# Side-chain replacements in a nanobody against an EthD domain-containing protein

The target was an EthD domain-containing protein from Actinomycetota.

Target sequence: MVRAIVLYEQEPDAARYEQHVELCRKVPGGTFRHGKIFGAPMGEPPYRHYAEWEWPDMDAFKAAARSEEFMATGKDAMEMGGKLSVMFADVA

Starting nanobody (VHH), numbered sequentially along the chain: QLQLVESGGGLVQAGGSMRLSCAASGTIDVYPNGWHRQAPGKQRELVAKIDDGGTSYDDSVKGRFTISRDNTKNTVYLQMNSLKVEDTAVYYCAAFSGGRYIGFYWGQGTQVTVSS

Structure prediction before any mutation:
């Protein structure tokens, strides 16, 4: 199981982010989920918004990474602005 | 991993000019590249973008700033003219890669301070 994990340090504008989400859902072979980070056990959470894709295996991830749909998400993330971090995990 | 290193920031008088550079450790010619800025207490925002479809700019900098890139040096530039006090921020370069080094990359940032 492969995950791409996206963390936003600032809450994205809701209306603008919904446009971004529509692009993210077109990425092939995987499941896209997102949500507001609503808290932490102590103090303020360091991130405000969470997003992920999940693919069944590395081959599905690599195919998605080469897609025009995935490229469109990167172009839109650049346009949208804000500080985001992207990580990839191999999930047992 | 793609590494991005900014340079060229500093102190400048209002009305002045400054050129920022962003050196990339790999090929950037087919990927979107951007310059973003973050003023104190503000969110990081896109200033200028360049990709295979051309350039685009935030309305607040149109006609004053020019993004360009030199693919032989893997370097992106931001020429900033007619600088204003409100242009004061930390400027970050960004790159998106969809290939072998898939990801969204940020430089460490360079401070630009415009004094009146």
């Amino acid at each position: 199981m492969v995950r791409a994990i996206v963390l936003y340090e600032q809450e994205p504008d809701a209306a603008r982010y919904e446009q971004h989400v529509e692009l993210c859902r077109k990425v092939p072979g995987g499941t896209f989920r997102h949500g507001k980070i609503f808290g932490a056990p102590m103090g303020e959470p360091p991130y405000r918004h969470y997003a992920e894709w999940e693919w069944p295996d590395m081959d599905a991830f690599k195919a998605a990474a080469r897609s025009e749909e995935f490229m469109a998400t990167g172009k839109d993330a650049m346009e949208m602005g804000g500080k985001l971090s992207v990580m990839f995990a191999d999930v047992a | 991993q793609l590494q991005l290193v900014e340079s060229g920031g500093g102190l400048v008088q209002a009305g002045g000019s400054m050129r920022l550079s962003c050196a990339a450790s790999g090929t950037i010619d087919v990927y979107p590249n951007g310059w973003h800025r973050q003023a104190p207490g503000k969110q990081r925002e896109l200033v200028a973008k360049i990709d295979d479809g051309g350039t685009s700019y935030d309305d607040s900098v149109k006609g004053r700033f020019t993004i360009s890139r030199d693919n032989t040096k893997n370097t992106v530039y931001l020429q900033m003219n007619s600088l204003k006090v409100e242009d004061t921020a930390v400027y970050y370069c960004a790159a998106f890669s969809g290939g072998r080094y898939i990801g969204f990359y940020w430089g460490q940032g360079t401070q630009v301070t415009v004094s009146s």

All structures and outcomes described here were computed by a prediction model rather than measured, and real binding may differ.

## CDR2 and position 102 of CDR3

Round 1 made the replacement K49R in the binder's CDR2, where the lysine lay against target M78 and formed a salt bridge with target E79. Predicted binding was far weaker, and the starting sequence remained the working design. The variant could not be placed reliably on the target. Since arginine preserves the charge, its bulkier, flatter end may have fitted this site poorly.

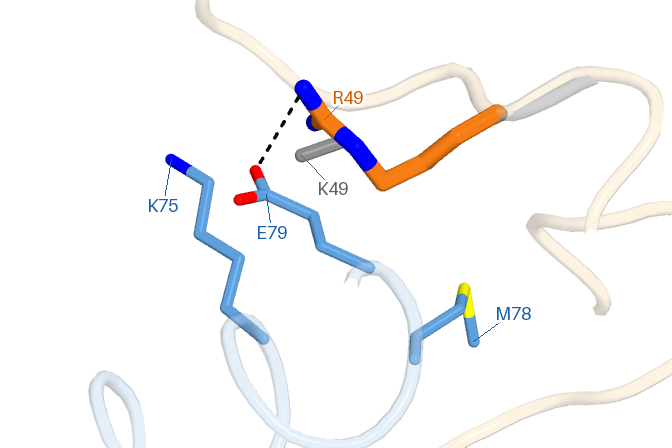
K49R beside target K75, M78 and E79, with the old side chain in gray, the new one in orange and target residues in blue. Throughout, dashed lines are the polar contacts of just the one model drawn; the text counts only contacts that most of the models share.

Round 2 tested I102M in CDR3, at an isoleucine that rested on a hydrophobic patch formed by target F61, A65, F70 and F88. The variant came out about level in the prediction and was not kept. Methionine touched the same residues, suggesting that the patch could accept another nonpolar side chain of similar volume.

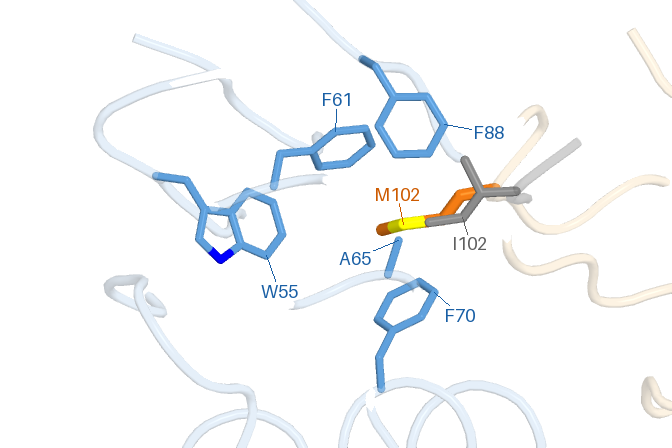
I102M among target W55, F61, A65, F70 and F88.

In round 3, S56K replaced a CDR2 serine that only grazed target E79. This was a predicted gain, and K56 entered the working design. The lysine lay along E79 and formed a salt bridge with it, probably because it offered both the reach and the charge that serine lacked. Elsewhere, binder K49 also settled against E79, binder G99 gained a backbone hydrogen bond with target A65, and binder Y31 lost its contact with target M71.

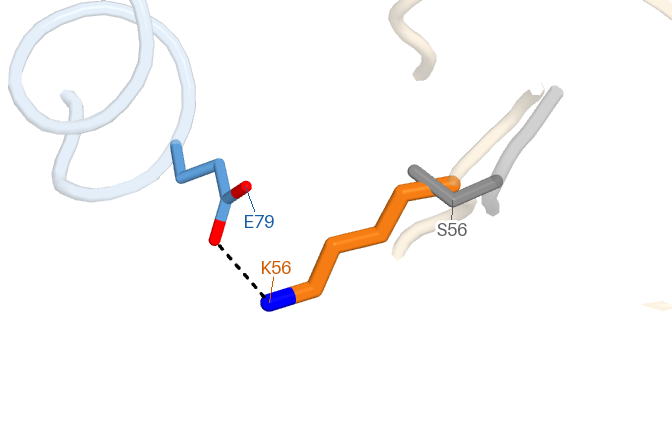
S56K beside target E79.

Round 4 introduced G53D at a CDR2 glycine with no consistent target contact. The variant came out ahead in the prediction, and D53 was carried forward with K56. The aspartate made a salt bridge with target K75, which had paired with binder D52 from the start. The likely benefit was a more acidic surface around this lysine, complementing the binder's own lysines around target E79, one helical turn away.

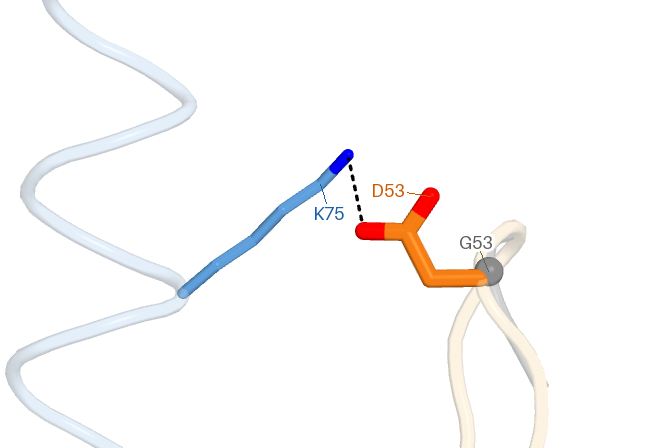
G53D beside target K75.

## The CDR3 glycines and the surroundings of target M78

Round 5 examined G98I, at a CDR3 glycine in faint contact with target A65, F70 and M71. Predicted binding was weaker, so the glycine stayed. Isoleucine pressed against F70 and M71, and binder W106 gained contact with target K83, but the backbone hydrogen bond between binder G99 and target A65 disappeared. A branched side chain may have restricted a loop shape that glycine allowed, at a cost the added hydrophobic contact did not repay.

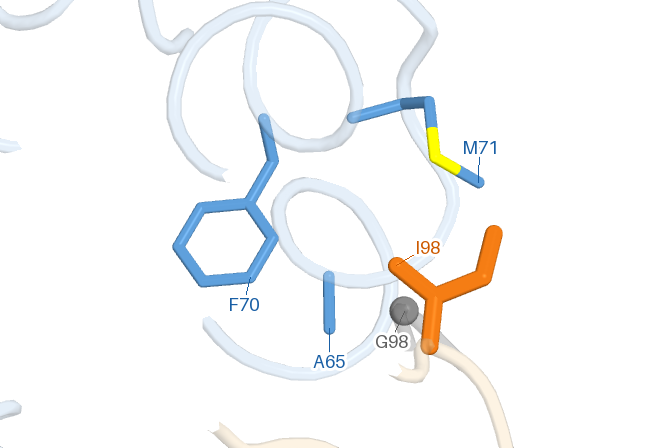
G98I with target A65, F70 and M71.

Round 6 combined G98W/G99F, changing the same glycine and its neighbour, whose backbone was hydrogen-bonded to target A65. The pair produced a large predicted loss and was set aside. No dependable arrangement of the complex emerged. Two aromatic side chains could have crowded or stiffened the loop, although this round could not separate their effects.

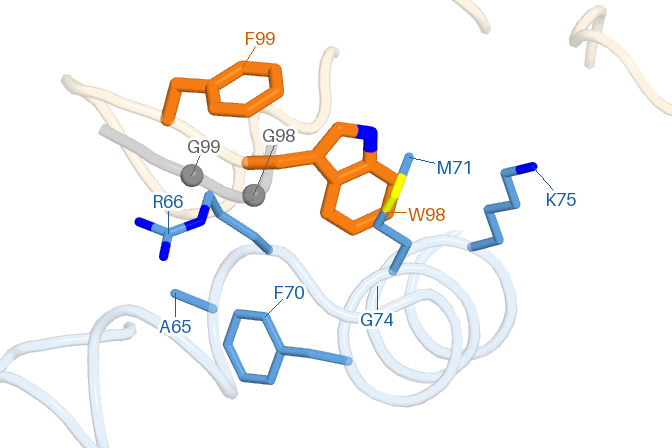
G98W/G99F with target A65, R66, F70, M71, G74 and K75.

In round 7, F104L altered a CDR3 phenylalanine that lay across target A77, M78 and L84, where a helix runs beside a strand. The variant was expected to be a much weaker binder, and F104 was retained. Leucine kept only the contact with L84, while binder L46 and K49 both lost contact with M78. Hydrophobicity alone seemed insufficient here, and the broad ring was probably needed to span helix and strand.

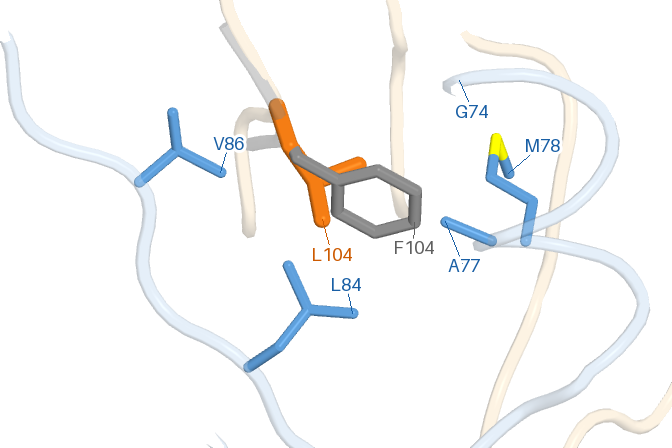
F104L with target G74, A77, M78, L84 and V86.

Round 8 paired G34Q/A94I. Both original residues faced target M78, the CDR1 glycine brushing it and the alanine at the base of CDR3 resting against it. The variant came out far behind in the prediction, and neither replacement was kept. Its position on the target was too uncertain to interpret. Small residues here may leave room for the target methionine, in which case enlarging either could obstruct it.

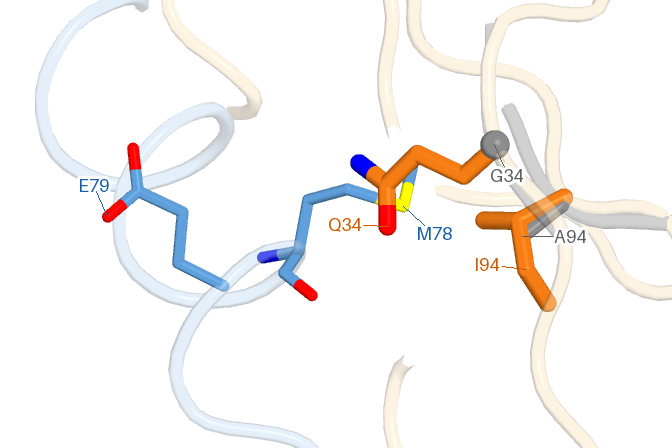
G34Q/A94I near target M78 and E79, with the variant superimposed on the working design's pose.

## The aromatic patch around target F70

Round 9 tested F96G/I102W in CDR3. In the working design, F96 contacted target M71 and G74, while I102 covered target F61, A65, F70 and F88. Predicted binding was much weaker, and the pair was dropped. The binder shifted, and the tryptophan reached target V6, H20, W53, F70, T73, G74, A77, L84 and V86, with a hydrogen bond to T73. G96 merely skimmed target M78, binder H36 and L46 lost their contacts with that residue, and binder R44 lost its backbone hydrogen bond to target G82. The tryptophan's extensive contacts apparently did not make up for the missing ring and the disturbance elsewhere.

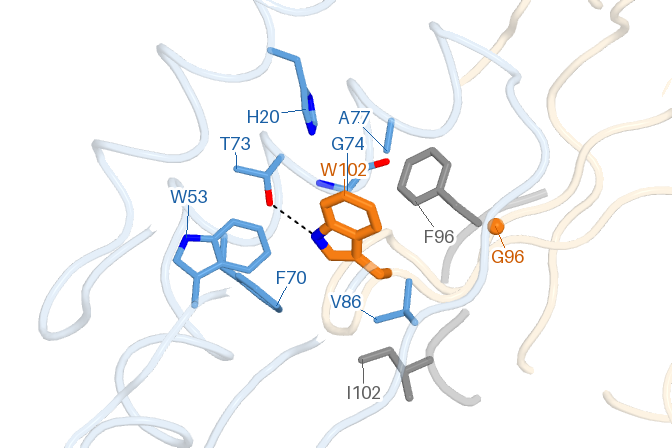
F96G/I102W with target H20, W53, F70, T73, G74, A77 and V86, with the earlier binder superimposed on the new pose.

Round 10 made I102W alone, replacing the isoleucine on the same patch while leaving binder F96 in place. This too was a large predicted loss, and I102 remained. Tryptophan touched target F70, V86 and F88 but gave up F61 and A65. Binder R44 gained a backbone hydrogen bond to target Q10 and binder F104 met target G74, whereas binder L46 left target M78 and binder G99 lost its bond to A65. Given that methionine had been tolerated, the rigid indole was probably too large to sit in the same way.

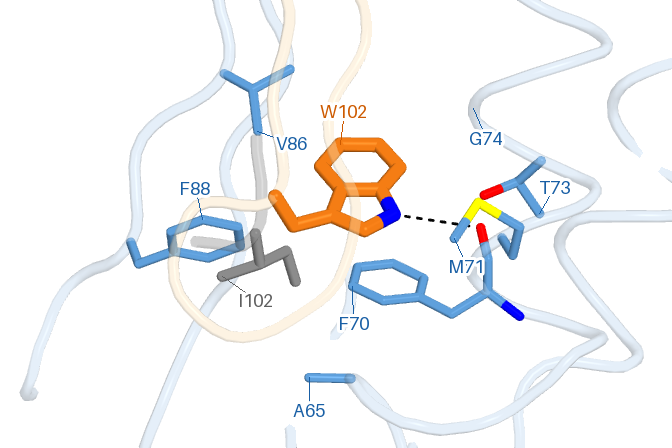
I102W with target A65, F70, M71, T73, G74, V86 and F88.

## CDR3 and the other binding loops

Round 11 combined N33R/G99F. The CDR1 asparagine had only marginal contact with target M78, and the CDR3 glycine made the backbone hydrogen bond to target A65. Predicted binding was stronger, and both replacements joined the working design. R33 remained marginal to M78, while F99 lost the hydrogen bond and made no lasting target contact. Binder P32 gained contact with target K75, and binder L46 lost contact with M78. These contacts did not explain the gain, and neither replacement could be credited alone. The tolerance of F99 here did suggest that G98W had been the more troublesome change in round 6.

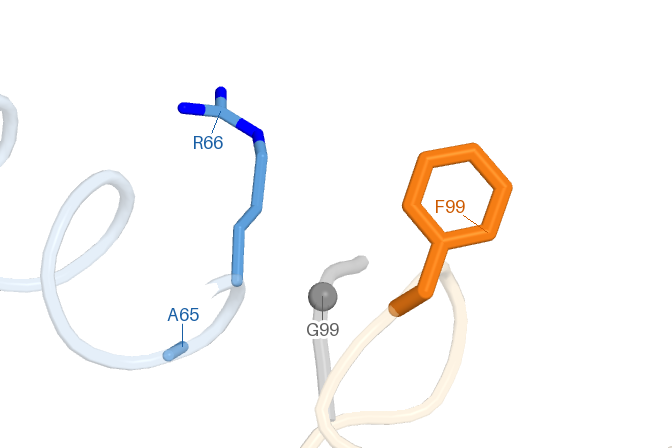
The G99F replacement of N33R/G99F, with target A65 and R66.

In round 12, G103F replaced a glycine that lay between binder I102 and F104 and lightly touched target F88. The variant came out far behind in the prediction and was discarded. The model found no reliable placement for it. A ring at this position may have clashed or altered the backbone that positioned both hydrophobic neighbours.

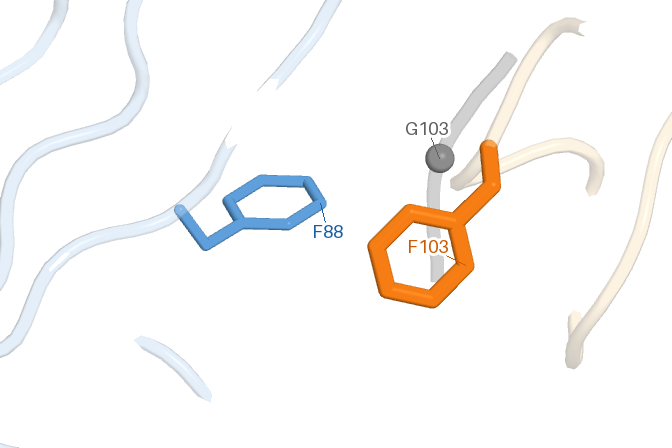
G103F beside target F88.

Round 13 tested D53G/F96P. The aspartate formed a salt bridge with target K75, and the phenylalanine now lay against target F70, M71 and G74. A large predicted loss followed, leaving the working design unchanged, and the geometry of the complex was unresolved. D53G reversed the gain of round 4, while proline removed an aromatic surface and would constrain the CDR3 backbone. Both plausibly contributed, in unknown proportions.

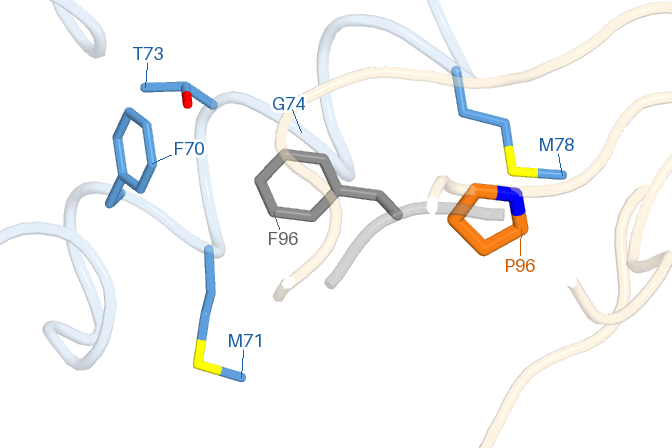
The F96P replacement of D53G/F96P, with target F70, M71, T73, G74 and M78.

Round 14 introduced G98D, at the glycine that now skirted target A65, R66, F70 and M71. This variant was expected to be a far weaker binder and was not adopted. Aspartate made only glancing contact with A65 and M71 and formed no salt bridge with R66. As with isoleucine, the loss of glycine's compactness or flexibility may have mattered, and an unpaired charge beside a largely nonpolar surface could have added to the cost.

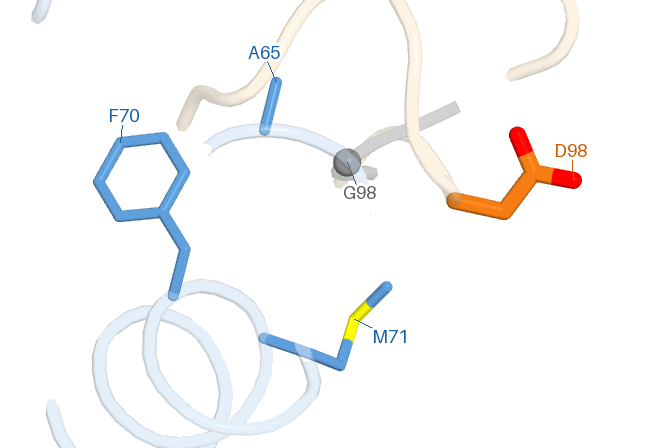
G98D with target A65, F70 and M71.

Round 15 paired G98A/F104M, changing that same lightly contacting glycine and the phenylalanine that spanned target A77, M78 and L84. Predicted binding was far weaker, and both original residues were kept. No trustworthy model of the contacts was obtained. The result agreed with the apparent preferences for glycine at 98 and a ring at 104, but could not be assigned to either replacement.

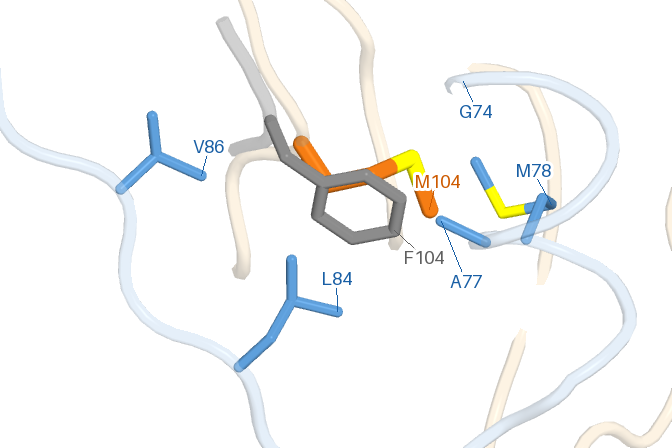
The F104M replacement of G98A/F104M near target G74, A77, M78, L84 and V86, with the variant superimposed on the working design's pose.

In round 16, S97D replaced a CDR3 serine at the fringe of target F70. Predicted binding was essentially unchanged, and the serine stayed. Aspartate likewise only brushed F70, while binder Q43 gained a hydrogen bond to target Q10. Position 97 probably contributed little directly, which would explain why it accepted a charge that position 98 had not.

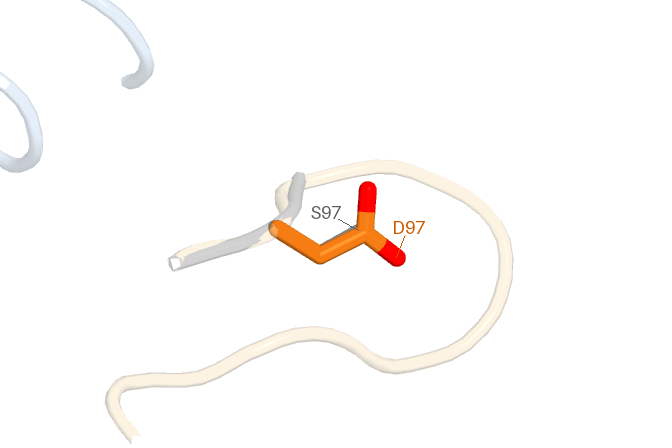
S97D, with no target residue near enough to be drawn.

## The interface as a whole

The best design overall was the working design from round 11, which carried N33R/G53D/S56K/G99F. It was expected to be a much stronger binder than the starting nanobody, and its interface was modelled with confidence.

Final sequence: QLQLVESGGGLVQAGGSMRLSCAASGTIDVYPRGWHRQAPGKQRELVAKIDDDGTKYDDSVKGRFTISRDNTKNTVYLQMNSLKVEDTAVYYCAAFSGFRYIGFYWGQGTQVTVSS

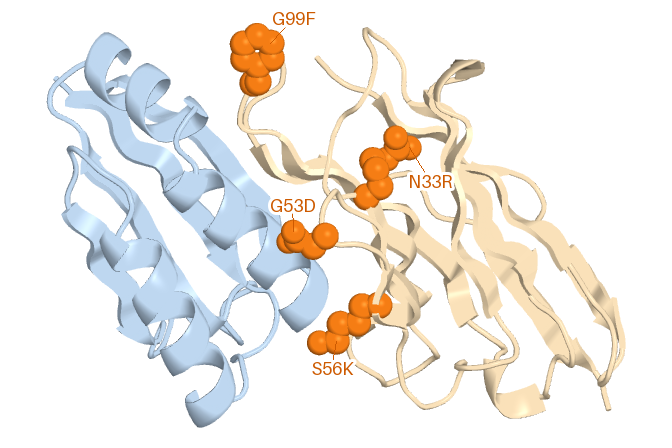
The final complex, with the target in pale blue, the binder in pale orange and the side chains that differ from the start as orange spheres.

The predictions favored a closely fitted hydrophobic centre. Binder F96 lay against target F70, M71 and G74, and the ring of binder F104 spanned target A77, M78 and L84. A medium-sized nonpolar residue at binder position 102, isoleucine or methionine, suited target F61, A65, F70 and F88. Target M78 was further surrounded by binder H36, K49 and A94, and the framework residues H36, R44 and W106 made hydrogen bonds to the target backbone at M78, G82 and L84, respectively.

Beside this centre, the predictions favored complementary charges in CDR2, with aspartates at 52 and 53 for target K75 and lysines at 49 and 56 for target E79. Binder R33 and F99 were favored as a pair, for no evident structural reason.

The single replacements to avoid in the binder were arginine at 49, tryptophan at 102, leucine at 104, phenylalanine at 103, and isoleucine or aspartate in place of glycine at 98. Enlarging positions 34 and 94 or removing the ring at 96 was also disfavored, although these changes were tested only in pairs. Overall, predicted binding was strongest when the design matched the charges on the target helix and preserved the shape of the hydrophobic centre.